# Point mutations in a nanobody against a UPF0033 domain-containing protein

A phenylalanine on a helix marked the binding site on the target, a UPF0033 domain-containing protein from unclassified Desulfobacteraceae. All structures and binding effects described here were computed rather than measured.

Target sequence: MLQKNIHHLDIRGAIAPITFLQVNRAFREMKHGEILEIQGDDADTRQDIFQVMNMFHYQIVGIEDRKTFFRICLKKR

Starting nanobody (VHH, 113 residues): EVQLVESGGGVVQPGGSLRLSCVASRITVSLYVMAWYRQTPGNQRDWLATINPKGILSYADSVKGRFTVSRDNAKNTVYLQMNSLRPEDTALYYCRDEIRGYWGQGTLVTVSS

Predicted complex (target, then binder):
């Protein structure tokens, strides 16, 4: 299995602008076809993720939404 | 306040088709990440499909090839075309604004003989 295809970012407890910087840096440095798995915990963080992602070409490959956290998996195009 | 109203649910036989609609107000659907989810009793809501502002479509593996998400910007509406329906597709279907987390009320789809 190619392990370099999945990157993990846990931003639970993070706030702007830290969330913007972390997501942007992680995704910008990925190669085409790689996956970023982001774990967050609130609505503001969710908004920050998608605001950053407007700057990129991506595809969602999974979303898991639980009471206390969410996980969003994004594939770089 | 964002308002999302789903419609088009109903009872169909296995192998049948349905088209769900989600009419939005106070947001422009083409500027947001819009999604469809479904939920069965006792379970969390499962993500199915997404259309983003660039028109890029994303699908969960469980529905890829059978379901198609689209939108009509003039009507401010998002659609879910569901083909080859199976009994396990029976669920309450929700439209969602993924960015702000707003949900519709849901529309019920029942696939049974």
């Amino acid at each position: 299995m190619l392990q370099k295809n999945i990157h993990h970012l846990d931003i639970r407890g993070a706030i702007a602008p830290i969330t913007f910087l972390q997501v942007n840096r992680a995704f910008r440095e990925m190669k085409h076809g790689e996956i970023l798995e982001i774990q967050g915990d609130d609505a503001d963080t969710r908004q920050d993720i998608f605001q950053v992602m407007n700057m990129f070409h991506y595809q969602i490959v999974g979303i898991e939404d639980r009471k206390t956290f969410f996980r969003i998996c994004l594939k770089k195009r | 306040e964002v308002q999302l109203v789903e419609s088009g649910g109903g009872v169909v036989q296995p192998g049948g088709s349905l088209r769900l609609s989600c009419v939005a107000s106070r947001i422009t659907v083409s500027l947001y990440v819009m999604a469809w989810y479904r939920q069965t009793p006792g379970n969390q809501r499962d993500w199915l499909a997404t259309i983003n502002p660039k028109g890029i479509l994303s699908y969960a593996d469980s529905v890829k090839g059978r379901f198609t998400v689209s939108r009509d910007n003039a009507k401010n509406t998002v659609y879910l075309q569901m083909n080859s329906l199976r009994p396990e597709d029976t669920a309450l279907y929700y439209c969602r604004d993924e960015i702000r987390g707003y949900w519709g009320q849901g529309t019920l789809v029942t696939v049974s003989s």

Numbering runs sequentially along each chain, without an antibody scheme. Initially, binder Val33, Glu98 and Ile99 surrounded that phenylalanine, target Phe50, while binder Trp47 lay across the target strand from Ile60 to Ile63. Each candidate added one binder mutation to the reference, the best design up to that point.

## 1. Candidate I56T

With I56T, the binder was predicted to grip the target better, and this candidate became the reference. In CDR2, Ile56 had grazed target Tyr58 and Gln59, whereas threonine grazed only Tyr58. A smaller, polar residue may suit this peripheral position, but such faint contacts did not explain the gain.

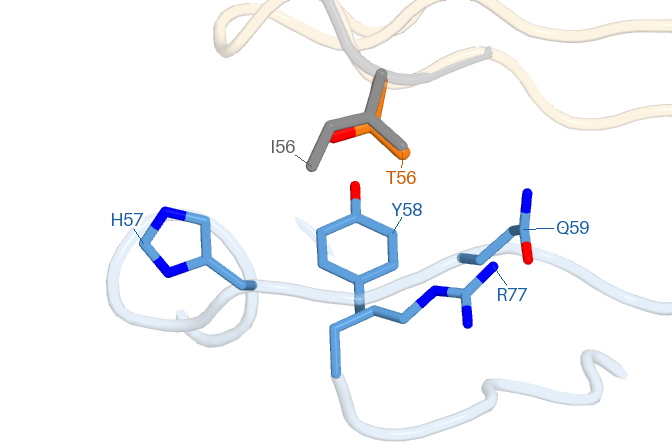
I56T, with the old side chain in gray, the new one in orange, and target His57, Tyr58, Gln59 and Arg77 in blue. These views use one predicted model apiece and draw its polar contacts as dashes; a bond that most other predictions lack is treated as absent in the text.

## 2. Candidate S58D

For the binder carrying S58D, predicted association was strongly disfavored relative to the reference. Ser58 of CDR2 had rested against target Ile60 and hydrogen-bonded to its backbone; with aspartate, no reliable binding arrangement emerged. Burying a charge beside a hydrophobic side chain was probably costly.

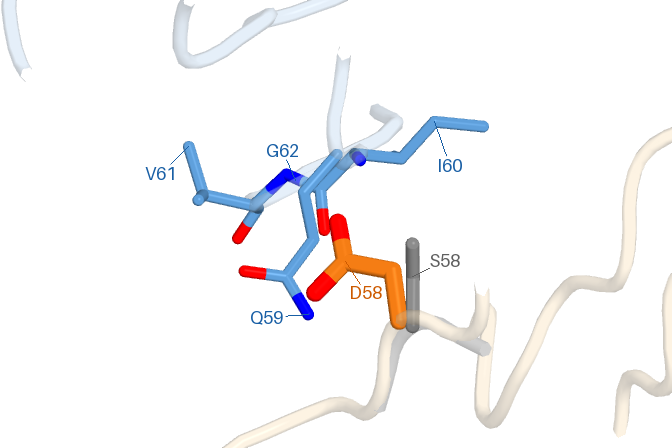
S58D overlaid on the earlier design's pose, with target Gln59, Ile60, Val61 and Gly62.

## 3. Candidate S58H

The S58H candidate showed much poorer predicted binding. It could not be placed with confidence, whereas serine had fitted against target Ile60. Histidine and aspartate are both larger than serine, which suggested limited room against the strand.

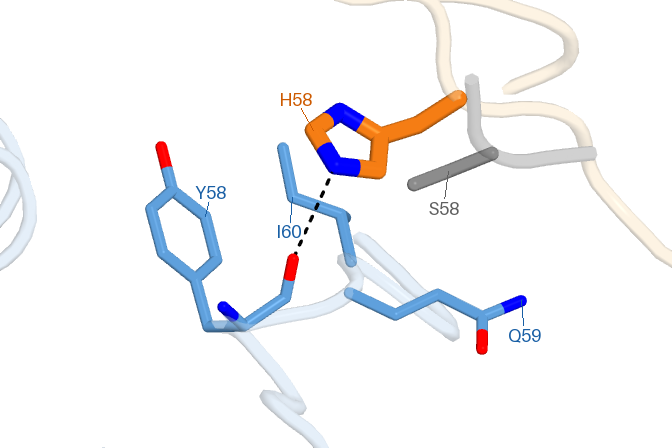
S58H with target Tyr58, Gln59 and Ile60.

## 4. Candidate S58G

In modelled binding, S58G outperformed the reference and was carried forward. Glycine gave up serine's hydrogen bond to target Ile60 and only brushed that residue and Gln59. However, binder Asn52 now lay against target Tyr58 and hydrogen-bonded to its backbone, while binder Thr56 met target Gln59. Removing the side chain may have let CDR2 settle more favorably along the strand.

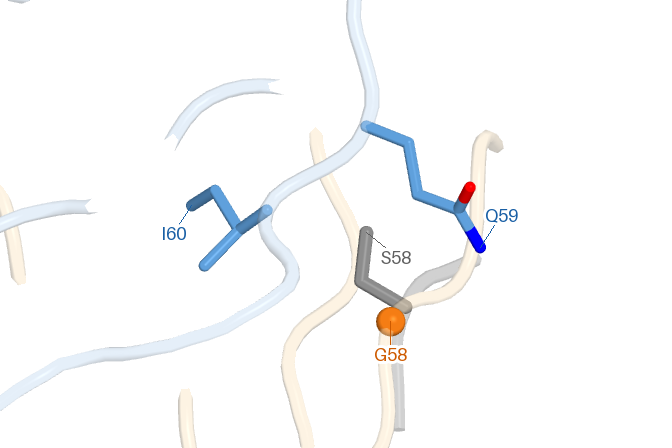
S58G with target Gln59 and Ile60.

## 5. Candidate V33F

V33F led to a large loss of predicted affinity. Val33 of CDR1 had sat against target Phe50, and the mutant yielded no dependable complex. Although aromatic rings can stack favorably, a space suited to valine probably could not hold one.

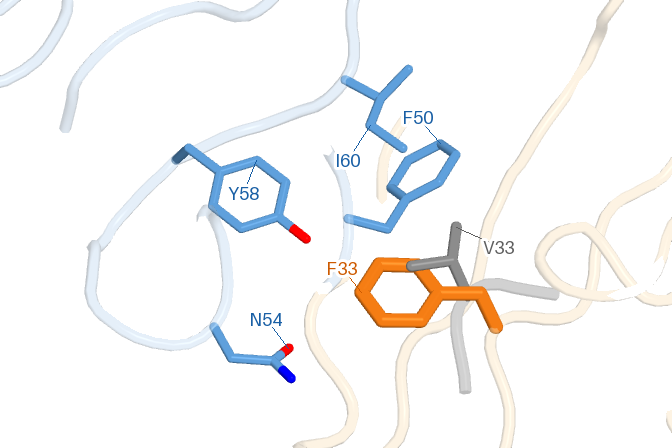
V33F with target Phe50, Asn54, Tyr58 and Ile60.

## 6. Candidate E98N

According to the model, binding fell sharply after E98N. Glu98 of CDR3 had formed a salt bridge with target Arg46 and leaned on target Phe50 and Ile63. With asparagine the binder's placement was uncertain, plausibly because the shorter, neutral side chain lacked both the reach and the charge.

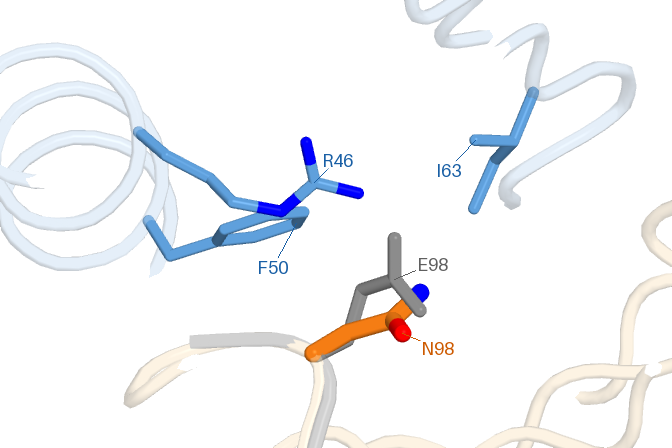
E98N overlaid on the earlier design's pose, with target Arg46, Phe50 and Ile63.

## 7. Candidate T50Y

With T50Y, the binder was expected to hold the target far less well. Thr50 of CDR2 had contacted target Ile60; tyrosine kept that contact, bonded to the Ile60 backbone and reached target Gln59. Yet binder Asn52 lost its hydrogen bond and packing with target Tyr58, and binder Thr56 no longer pressed on Gln59. The ring apparently made its contacts at its neighbors' expense.

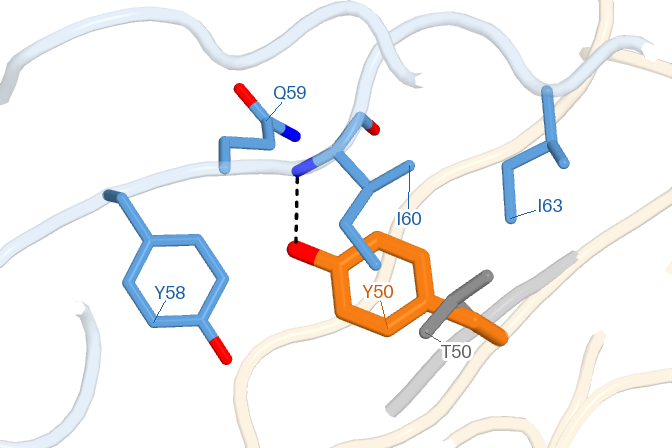
T50Y with target Tyr58, Gln59, Ile60 and Ile63.

## 8. Candidate R96G

Computed association was heavily disfavored for the binder carrying R96G. Arg96 of CDR3 had formed a salt bridge with target Asp65, despite lying near the similarly charged target Arg46. Glycine left no well-defined complex, suggesting that the arginine contributed more than any repulsion cost.

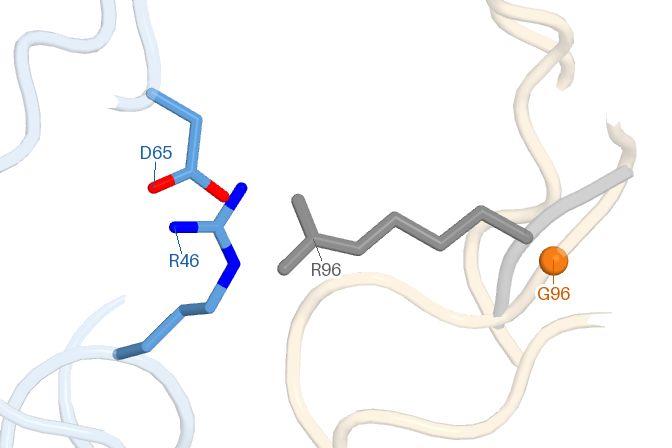
R96G overlaid on the earlier design's pose, with target Arg46 and Asp65.

## 9. Candidate T50I

The T50I candidate showed far weaker binding in the model. Isoleucine might seem a natural partner for target Ile60, which threonine had touched, but no trustworthy arrangement resulted. Together with T50Y, this pointed to a need for threonine's small size or precisely placed hydroxyl.

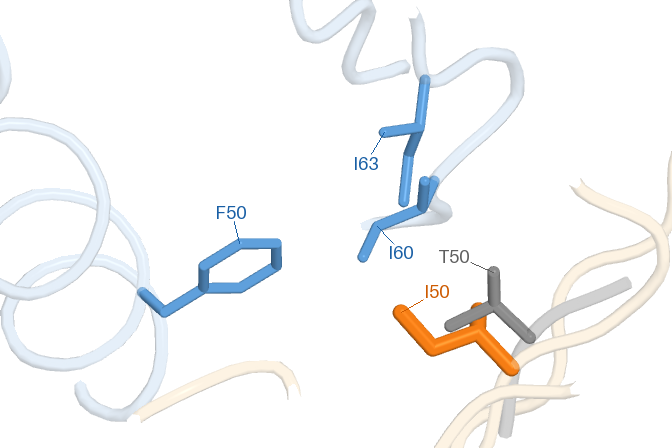
T50I with target Phe50, Ile60 and Ile63.

## 10. Candidate P53L

Predicted binding of P53L paralleled the reference, and the mutation was not kept. Pro53 of CDR2 had only skimmed target Asn54 and Tyr58, and leucine skimmed Asn54 alone. Neither side chain appeared to contribute much.

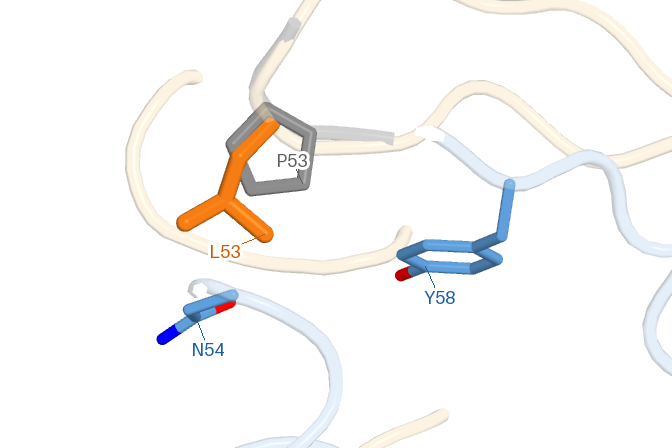
P53L with target Asn54 and Tyr58.

## 11. Candidate N52Y

N52Y produced a steep loss of predicted affinity. Asn52 of CDR2 had nestled against target Tyr58 and bonded to its backbone. Tyrosine hydrogen-bonded to target Tyr58 and the Phe50 backbone, and pressed on target Phe50 and Asn54, but the binder shifted.

Binder Tyr37, Trp47 and Thr56 gained contacts with target Ile63, Gln59 and Asn54, respectively, while Trp47 left target Val61, Gly62 and Ile63. The new contacts probably could not compensate for displacing the tryptophan.

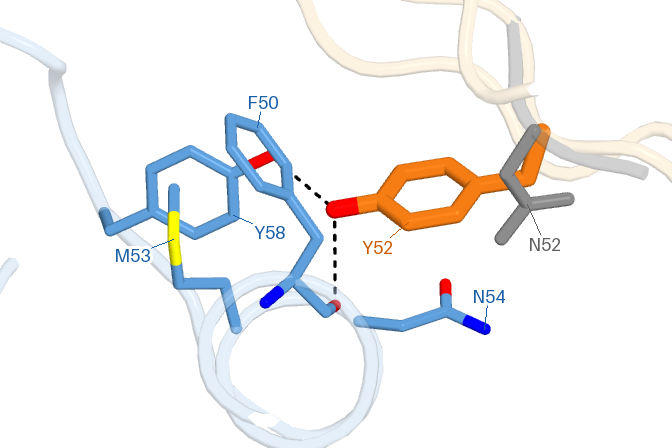
N52Y, with the old binder overlaid on the new pose, beside target Phe50, Met53, Asn54 and Tyr58.

## 12. Candidate R100S

Modelled binding moved neither clearly up nor down after R100S, so the reference stood. Arg100 of CDR3 had scarcely reached target Gln47, whereas serine bonded to it through the backbone, and binder Tyr37 gained a hydrogen bond to target Arg46. Losses may have offset these gains: binder Lys54 lost its bond to the target Phe56 backbone, and binder Glu98 and Ile99 drew away from target Ile63 and Phe50, respectively.

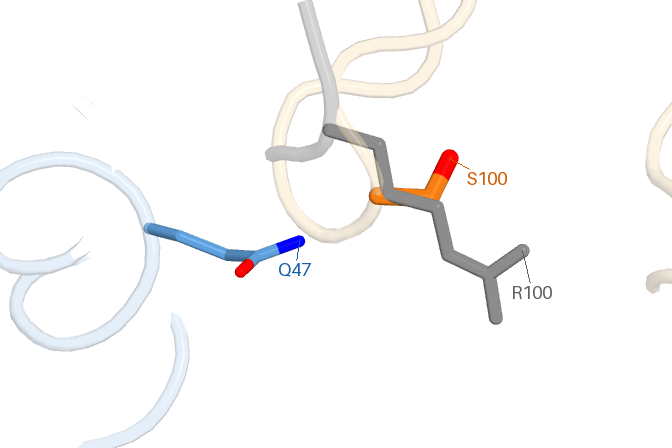
R100S with target Gln47.

## 13. Candidate V33I

With V33I, the binder's predicted grip was worse. Isoleucine met target Phe50 as valine had, but binder Asn52 lost its packing against target Tyr58. The penalty was milder than with phenylalanine, consistent with crowding that grew with side-chain size.

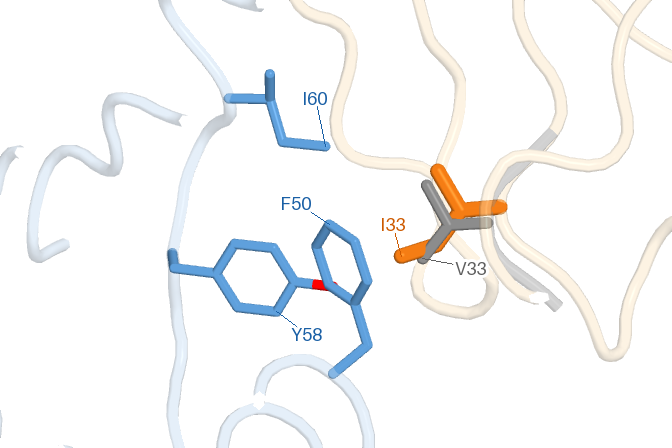
V33I with target Phe50, Tyr58 and Ile60.

## 14. Candidate E98R

For the binder carrying E98R, modelled association was far less favorable than for the reference. Glutamate had paired with target Arg46 and touched target Phe50 and Ile63; arginine gave no credible complex. Reversing the charge likely turned attraction into repulsion while adding bulk.

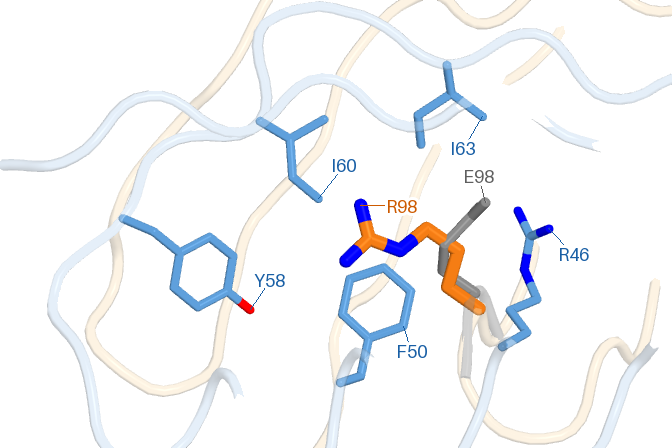
E98R overlaid on the earlier design's pose, with target Arg46, Phe50, Tyr58, Ile60 and Ile63.

## 15. Candidate L57I

The L57I candidate showed essentially unchanged predicted binding and was set aside. Both residues at this CDR2 position hydrogen-bonded to target Gln59 through the backbone, which requires no particular side chain. The bond from binder Lys54 to the target Phe56 backbone disappeared at no evident cost.

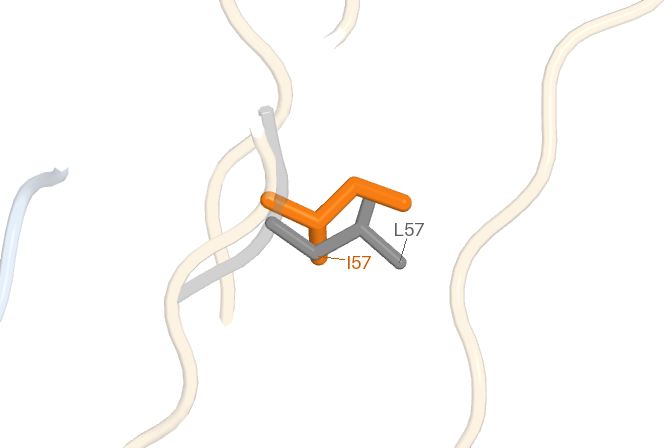
L57I, with no target residue near enough to be drawn.

## 16. Candidate R96E

In computed binding, R96E fell far short of the reference. Arginine had paired with target Asp65, and with glutamate the binder's position was unresolved. An acid might have attracted nearby target Arg46, but this result and R96G both implied that the Asp65 pairing mattered more.

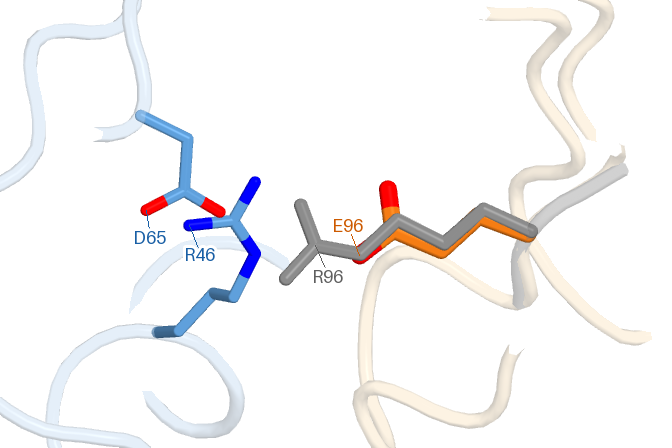
R96E overlaid on the earlier design's pose, with target Arg46 and Asp65.

## 17. Candidate R100G

R100G brought a gain in predicted affinity and joined I56T+S58G in the reference. Like arginine, glycine made only glancing contact with target Gln47. Binder Tyr37 gained a hydrogen bond to target Arg46, and binder Ile99 exchanged target Gln47 for Gln51. Binder Lys54 lost its bond to target Phe56, and binder Glu98 its contact with target Ile63.

R100S had also gained the Tyr37 bond, so that bond alone was an unlikely explanation. Glycine's flexibility may instead have let Ile99 reach Gln51 while staying on target Phe50.

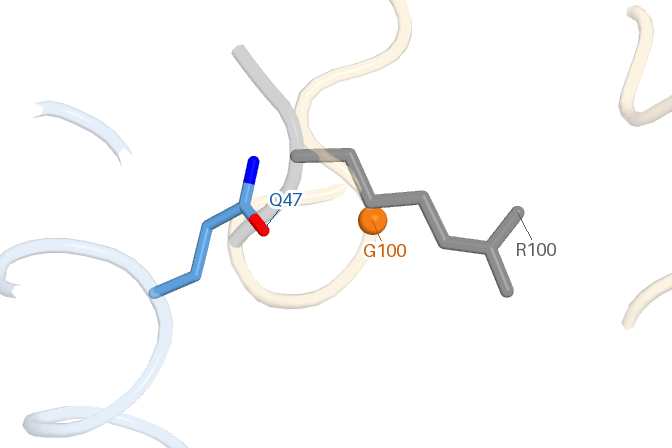
R100G with target Gln47.

## 18. Candidate L57T

In the model, binding stayed about level after L57T, which was not adopted. Threonine preserved leucine's backbone hydrogen bond to target Gln59. As with L57I, the main chain seemed to do the work.

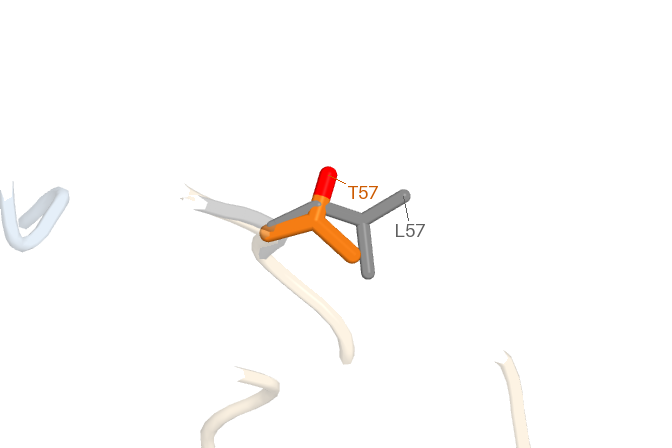
L57T, with no target residue close enough to appear.

## 19. Candidate E98N

With E98N, now made on the reference containing Gly100, the binder was again predicted to grip far worse. Glu98 had retained its salt bridge with target Arg46 and its contact with target Phe50, and asparagine once more left the complex ill-defined. The bond from binder Tyr37 to Arg46 apparently could not substitute for the charge pair.

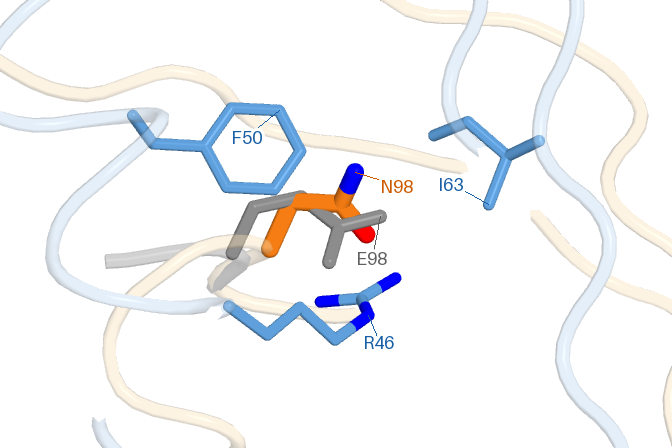
E98N overlaid on the earlier design's pose, beside target Arg46, Phe50 and Ile63.

## Final design and preferences of the target

The best design was I56T+S58G+R100G. Its predicted binding was far better than that of the starting nanobody, and its interface was modelled with confidence.

Final sequence: EVQLVESGGGVVQPGGSLRLSCVASRITVSLYVMAWYRQTPGNQRDWLATINPKGTLGYADSVKGRFTVSRDNAKNTVYLQMNSLRPEDTALYYCRDEIGGYWGQGTLVTVSS

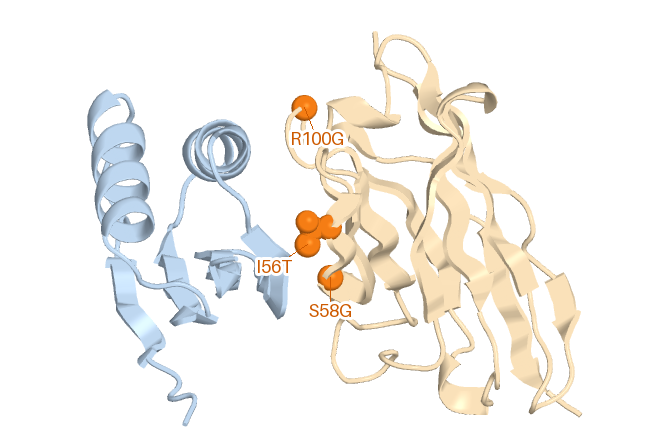
The whole final complex, with the target in pale blue, the binder in pale orange and the side chains that differ from the start as orange spheres.

Around target Phe50, the predictions favored a compact valine at binder position 33, accompanied by Glu98 and Ile99. They also favored complementary charges, with binder Glu98 facing target Arg46 and binder Arg96 facing target Asp65. Removing or reversing either charge was heavily penalized. Glycine was preferred at binder position 100, possibly because it helped seat Ile99.

Along the target strand from Tyr58 to Ile63, the predictions favored small binder residues: Thr50, Asn52, Thr56 and Gly58. Framework Trp47 covered this strand and framework Tyr37 bonded to target Arg46, although these residues, like binder Ile99, were never varied. Binder positions 53 and 57 tolerated the substitutions tried.

The predictions argued against added bulk at binder positions 33, 50, 52 and 58, even where a larger residue made new hydrogen bonds. Every retained mutation made a side chain smaller, and the favored binder kept its salt bridges and central hydrophobic contacts intact.